# Nanobody substitutions against a Polyangiaceae tetratricopeptide repeat protein

The nanobody covers a mostly helical surface on a tetratricopeptide repeat protein from Polyangiaceae. Its CDR2 loop lies over aromatic side chains, while CDR3 reaches toward an acidic loop.

Target sequence: MRRIGALVAWSFCLFALGCGSYLGSAQRAYQEGRYLEAAENLGDHEAEVPRLPPAKQANYGLYRGLSLMRLGDHDAASQWLDFAANVEQKRPGSLLPAQRRELEDARDKLAKTVETESATGPLALPTRPVSDEQP

Starting nanobody: QVQLVESGGGLVRPGGSLRLSCAASGSTVSDYSTGWYRQAPGKQRELVARILTFGFINYADSVKGRFTISRDNAKNAVYLQMNSLKPEDTAVYYCNAYDLNRLGANYWGQGTQVTVSS

Structure prediction before any mutation:
């Protein structure tokens, strides 16, 4: 599949995040498949998130969520993608149109994955929970 | 390790209110993403409300405008104020704490039953 997103990603980095920042570095790491690096870089800066402008907050949530999803931490991924969606809802335009589509696609995929794991996996809650079976 | 104990469940008539409490011990509750899930008999567990470490709050669409999550860091507790209760809110409600910075650090309470019935 041909990647037109490289030019869009660089334009977004220059336009919204500033190249060389931890947000730009995390976005690049995610796009290059280095998901753990992206998630850890963003995690190291979590305390700054409340002070970021909406565009940076939404991008923070998007790439942290996307990276965690790829790492298989679906619960944490869902929480960060929901944060990004809420920022975009309150301030439309915080994400580029392609990023909004990626966000909603990821949230839909996570909703299907969580339903499957809850219905069939060992993570499903019992109808009468037992406290001593939580590894 | 954080330990979570829910309370405040019970039987209430439609349109009534309940306040659920989740007392945390062993760790500071504000270090976690915390929230409430519910599971009705024969249904999947679903998110009700969640508050992230820095205070961002998210609600399920089915409870927006009726339920309010809050956190009291001095009491190390999380609350769910449930107003305008409907029979479909009947479920076991679980408190959850999740360390967003550490994969797999996910803690659950034992649950408290909420029954909304005429």
């Amino acid at each position: 599949m041909r990647r037109i997103g490289a030019l869009v990603a660089w334009s977004f980095c220059l336009f919204a995040l500033g190249c060389g920042s931890y947000l730009g570095s995390a976005q690049r790491a995610y796009q290059e498949g280095r998901y753990l690096e992206a998630a850890e870089n963003l995690g190291d800066h979590e305390a700054e998130v409340p002070r970021l402008p909406p565009a940076k907050q939404a991008n923070y949530g998007l790439y942290r969520g996307l990276s965690l999803m790829r790492l298989g931490d679906h619960d944490a991924a869902s929480q960060w993608l929901d944060f990004a969606a809420n920022v975009e809802q309150k301030r439309p335009g915080s994400l580029l149109p392609a990023q909004r589509r990626e966000l909603e696609d990821a949230r839909d995929k996570l909703a299907k994955t969580v339903e499957t794991e809850s219905a069939t996996g060992p993570l499903a809650l019992p109808t009468r929970p037992v406290s001593d079976e939580q590894p | 390790q954080v330990q979570l104990v829910e309370s405040g469940g019970g039987l209430v008539r439609p349109g009534g209110s309940l306040r659920l409490s989740c007392a945390a011990s062993g760790s500071t509750v504000s270090d976690y993403s915390t929230g409430w899930y519910r599971q009705a008999p024969g249904k999947q567990r679903e998110l009700v409300a969640r508050i992230l470490t820095f205070g961002f709050i998210n609600y399920a669409d089915s409870v927006k405008g009726r339920f309010t999550i809050s956190r009291d860091n001095a009491k190390n507790a999380v609350y769910l104020q449930m107003n305008s209760l409907k029979p479909e809110d009947t479920a076991v409600y679980y408190c959850n704490a999740y360390d967003l910075n550490r994969l797999g650090a996910n803690y659950w309470g034992q649950g408290t039953q909420v029954t909304v019935s005429s």

Numbering is sequential along each chain, without an antibody scheme. All structures and binding changes here are computational predictions, not laboratory observations. Each candidate makes substitutions in the best nanobody so far, called the working design, and is compared with it.

1. L52Y changes a CDR2 leucine that rests on target W80. The candidate ranks better and becomes the working design. The tyrosine lies against target Q79 and F83 and hydrogen-bonds to the Q79 backbone, while the pose shifts and binder N58 loses its bond to target D82. The longer side chain probably covers this helix more fully.

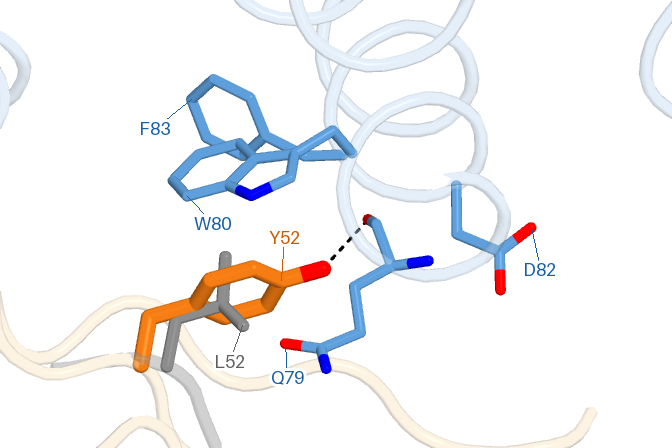
L52Y beside target Q79, W80 and F83, with the old side chain gray, the new one orange and target residues blue. Dashes in these pictures mark polar contacts in a single prediction; some don't hold up in repeat predictions, and the text doesn't count them.

2. F56R replaces a CDR2 ring lying on target F83 and N86, and N106D changes a CDR3 residue grazing target D75. The pair ranks far worse, and the nanobody cannot be placed reliably. Lost aromatic packing or repulsion between aspartates could be responsible.

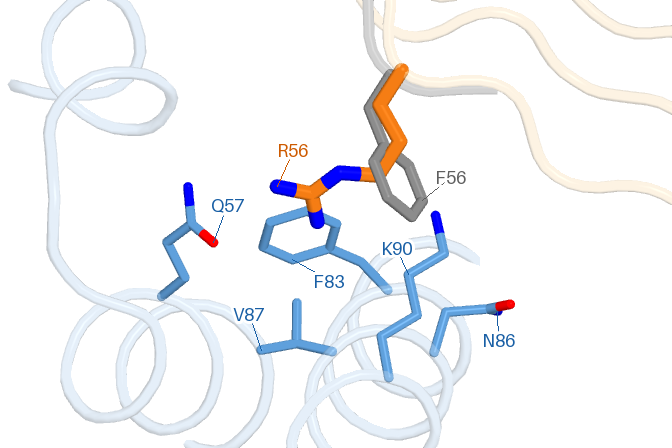
F56R near target F83 and N86, with the variant laid onto the earlier pose.

3. In CDR3, Y98W changes a ring against target A76 and Q79, and L103P a leucine brushing target L68 and D73. This is predicted to impair binding greatly. No dependable pose emerges, but the larger ring may not fit, or proline may distort the loop.

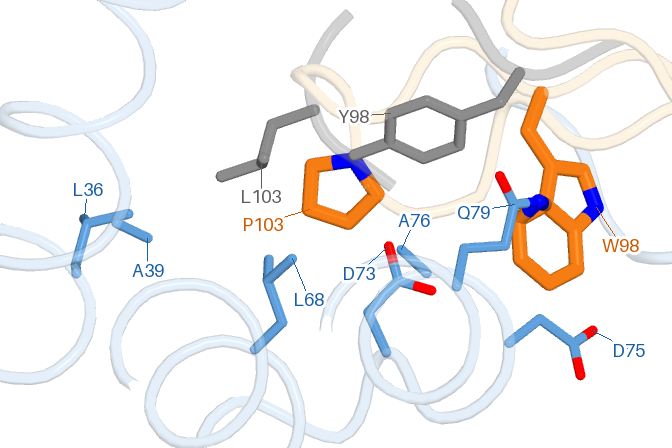
Y98W and L103P with target L68, D73, A76 and Q79.

4. Y52S removes the ring that meets target Q79 and F83. The candidate is far inferior by the score, and its placement is uncertain. Serine probably leaves this part of the helix uncovered.

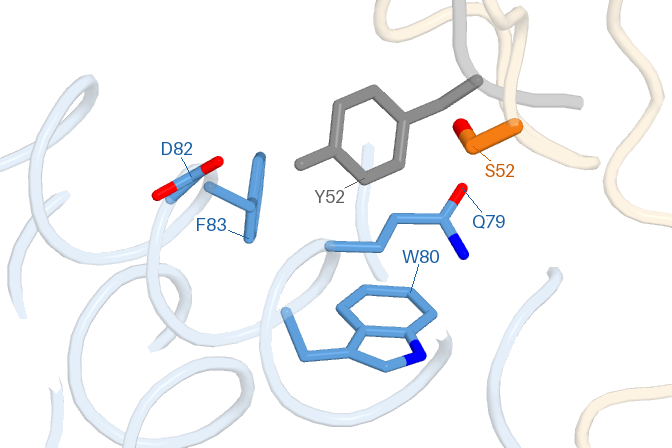
Y52S beside target Q79, W80 and F83.

5. Y52F removes the hydroxyl bonded to the target's Q79 backbone, while A105N changes a CDR3 residue without lasting contact. The ranking is about the same, so the working design stays. In a shifted pose, phenylalanine contacts target Q79, W80 and F83, suggesting that packing matters more here than the hydrogen bond.

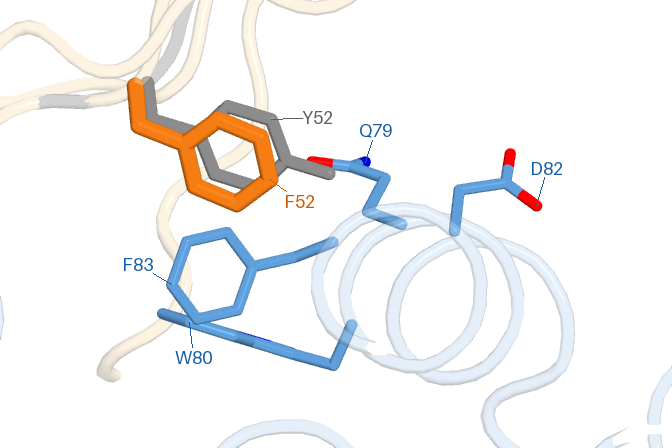
Y52F beside target Q79, W80 and F83.

6. Y52G removes the side chain on target Q79 and F83, and F56W enlarges the ring on target F83 and N86. The pair is computed to be roughly neutral and is not kept. Glycine makes no steady contact, but as the pose shifts, tryptophan meets target W80 and F83 and bonds to the Q79 backbone. The backbone of binder I57 also bonds to target N86. Tryptophan appears to take over the tyrosine's role.

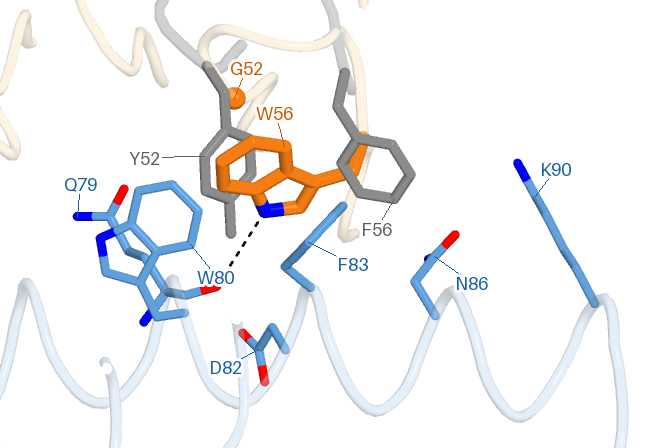
Y52G and F56W with target Q79, W80, F83 and N86.

7. L103A shortens the leucine skimming target L68 and D73, and N106F puts a ring at a marginal contact with target D75. The ranking hardly moves, and neither is kept. Alanine sits against target D73, while phenylalanine still only grazes D75, so its bulk seems to add little.

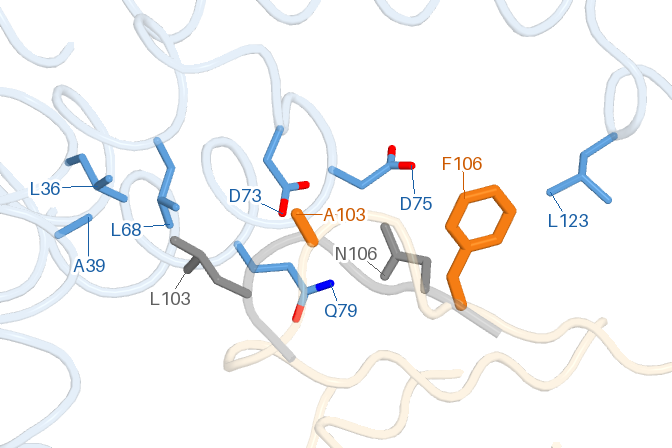
L103A and N106F near target L68, D73 and D75.

8. R50Y and N58S replace CDR2 residues hydrogen-bonded to target Q79 and N86, respectively. The result is computed to be strongly unfavorable, with no trustworthy pose. Disturbing either polar contact could contribute.

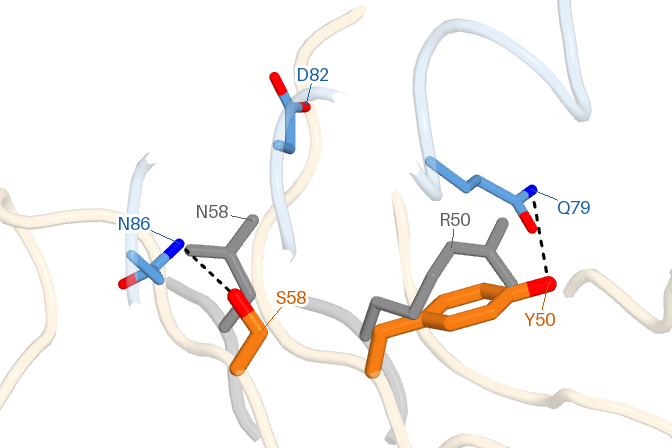
R50Y and N58S with target Q79, D82 and N86.

9. R50Y again replaces the arginine bonded to target Q79, now with L103I at the light contact with target L68 and D73. The candidate ranks worse. Tyrosine keeps a bond to target Q79 and isoleucine reaches target L36, but the shifted pose breaks the bond from binder S33 to Q79, which may explain the decline.

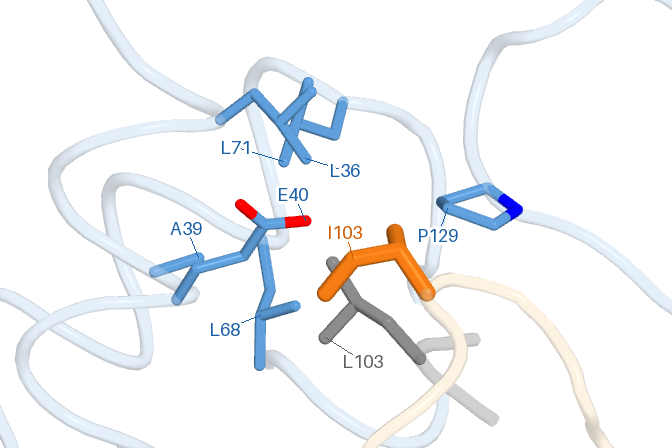
L103I near target L36, L68 and L71.

10. Y52K replaces the ring on target Q79 and F83, and L103I changes the leucine just touching target L68 and D73. Together they are predicted to impair binding severely, and the pose is unresolved. A charged lysine plausibly suits the aromatic patch poorly, though its effect is not isolated.

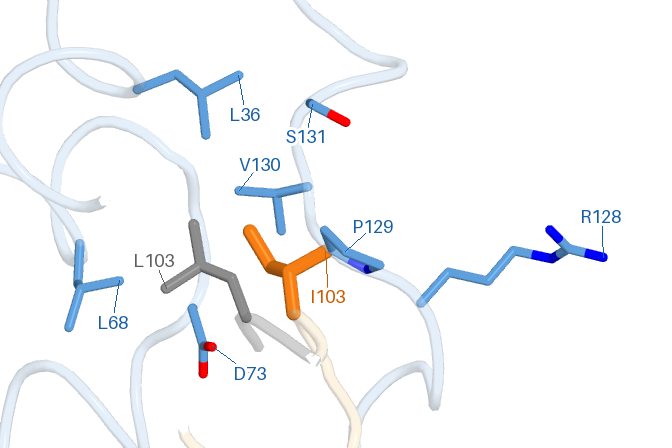
L103I near target L36, L68 and D73, with the variant laid onto the earlier pose.

11. S33F in CDR1 and R50K in CDR2 both alter hydrogen-bond partners of target Q79. This candidate ranks far worse and has no reliable placement. Phenylalanine cannot reproduce the serine's bond and may crowd the glutamine, while lysine may fall short of it.

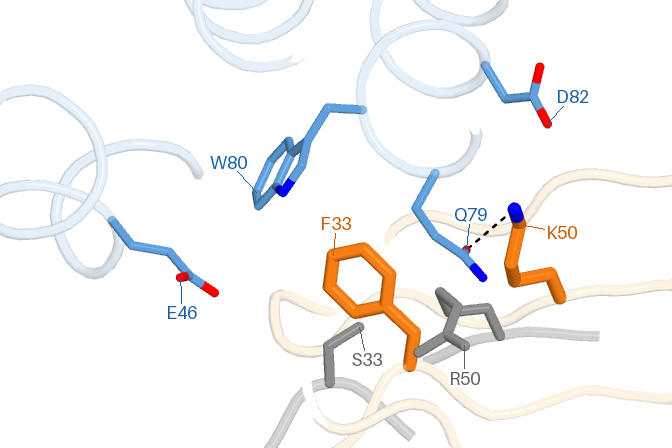
S33F and R50K with target Q79, W80 and D82.

12. N58R lengthens the residue bonded to target N86, and L103V shortens the one brushing target L68 and D73. By the score, the pair is much inferior. The pose is too uncertain for contacts to explain why.

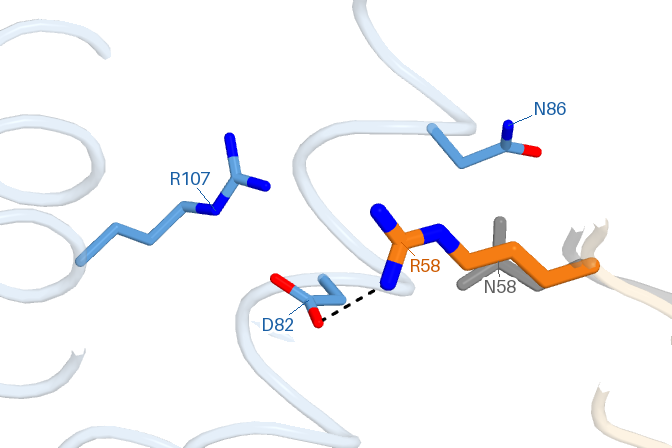
N58R near target D82, N86 and R107.

13. R102P replaces a CDR3 arginine with no stable contact, and N106S changes the asparagine grazing target D75. The candidate ranks far better, and both substitutions enter the working design. In a shifted pose, proline nestles against target L36, A39, L68 and L71, while serine has no lasting contact. Covering this nonpolar patch and stiffening the loop is the likeliest explanation, although proline is not tested alone.

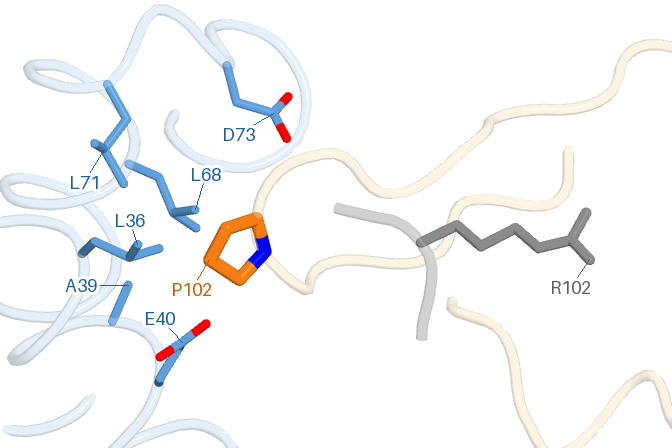
R102P with target L36, A39, L68 and L71, the old binder laid onto the new pose.

14. Y98P replaces the tyrosine that now rests on target D75. The substitution is computed to be highly unfavorable, leaving no credible pose. Proline removes both the ring and a backbone NH, which may misshape the base of CDR3.

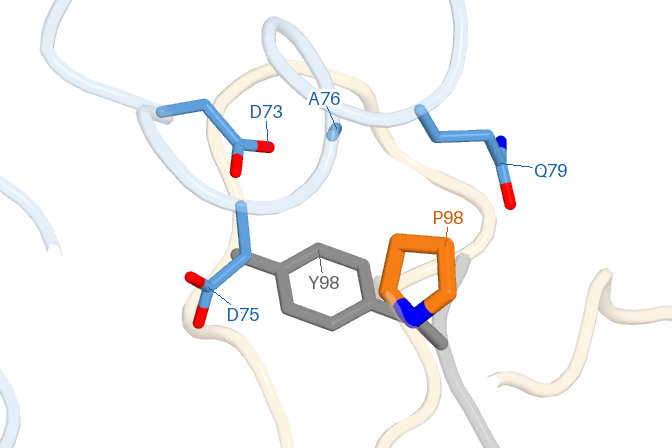
Y98P near target D73, D75 and A76.

15. S33A removes the hydroxyl that bonds to target Q79. This alone is predicted to impair binding greatly. The pose shifts and alanine scarcely reaches the glutamine, suggesting that the serine's hydrogen bond anchors the interface.

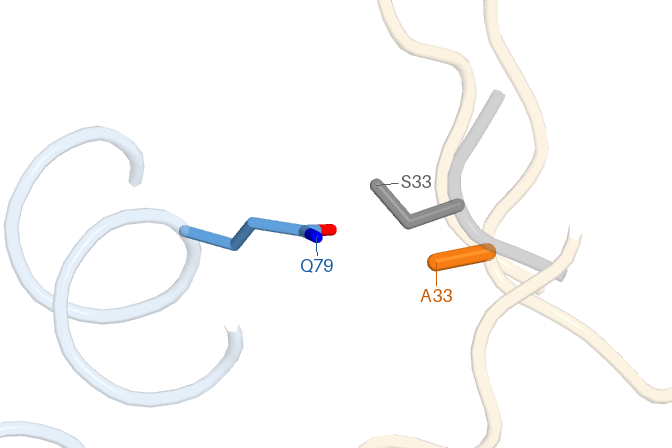
S33A beside target Q79.

16. F54L shrinks the CDR2 residue seated among target E46, V49, P50, W80 and F83, while P102M replaces the proline on target L36, A39, L68 and L71. The pair ranks far worse, with no clear placement. Either nonpolar contact may depend on the shape of the original ring.

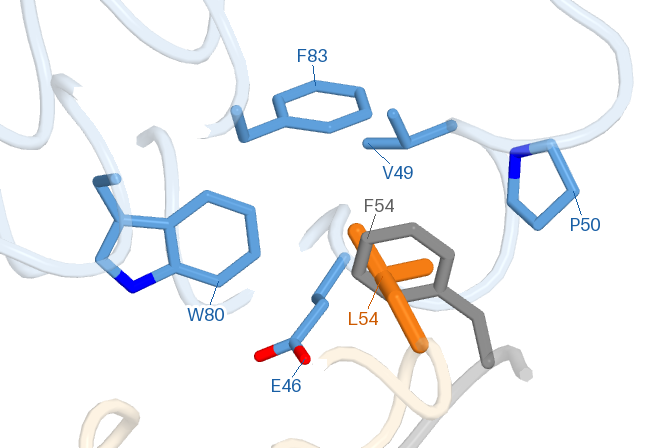
F54L among target V49, P50, W80 and F83.

17. Y52M replaces the ring now on target Q79, W80 and F83, and Y98K the ring on target D75. The candidate is superior by the score, and both are carried forward. Methionine lies on target Q79 and W80, while lysine contacts target D75 and A76 and forms a salt bridge with D73. The pose shifts, letting the backbones of binder L103 and G104 bond to target D73, although binder R50 loses its bond to target Q79. Better pairing with the acidic loop probably helps, but neither substitution is isolated.

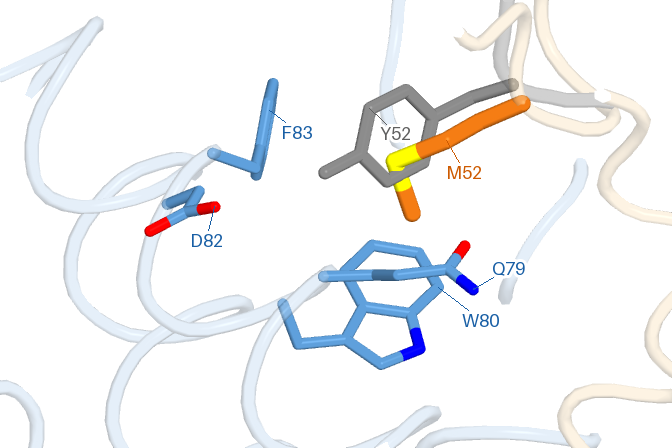
Y52M beside target Q79, W80 and F83.

18. F56Y adds a hydroxyl to the ring on target F83 and N86, and K98Y replaces the lysine paired with target D73. The candidate ranks far worse. Binder Y56 bonds to target N86 and binder Y98 to target D73, but the pose shifts, and both the salt bridge and binder G104's bond to D73 disappear. Neutral hydrogen bonds may be a poor exchange for the charge pair, though F56Y could also contribute.

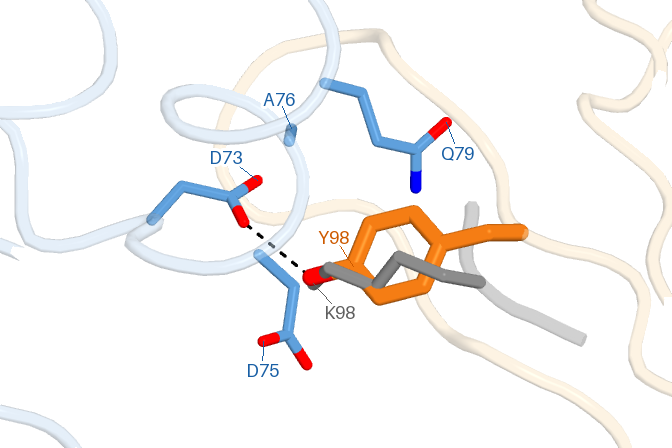
K98Y near target D73, D75 and A76.

The best design is candidate 17, which ranks far better than the start and has a confidently predicted interface. Relative to the start, it carries L52M, Y98K, R102P and N106S.

Final nanobody: QVQLVESGGGLVRPGGSLRLSCAASGSTVSDYSTGWYRQAPGKQRELVARIMTFGFINYADSVKGRFTISRDNAKNAVYLQMNSLKPEDTAVYYCNAKDLNPLGASYWGQGTQVTVSS

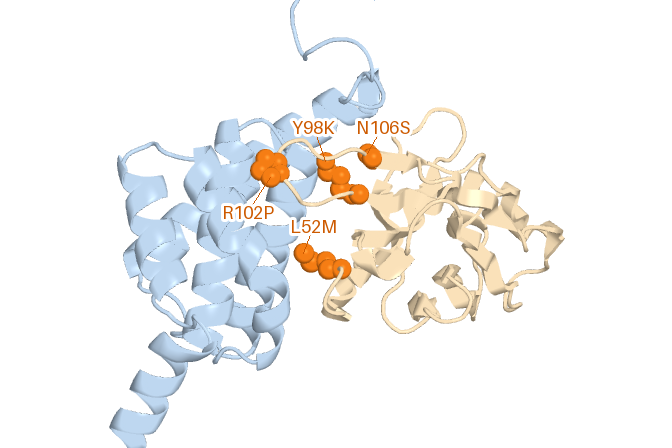
The final complex, with the target pale blue, the binder pale orange and side chains that differ from the start as orange spheres.

Against this target, the predictions favor a small hydrogen-bonding side chain at binder position 33, facing target Q79. Around target W80 and F83 they favor nonpolar bulk, supplied by binder F54, F56 and methionine or an aromatic ring at 52. Binder R50 stays against target Q79, while binder T53 and the L100 backbone bond to target E46 and R64, respectively. In CDR3, the favored design places proline at 102 on target L36, L68 and L71, and lysine at 98 beside target D73, although both gains come from paired substitutions.

The predictions argue against removing the hydroxyl at binder position 33, placing proline at 98, or shrinking 52 without a larger neighbor to compensate. Every candidate that changes binder R50, F54 or N58 also ranks lower, though always alongside another substitution.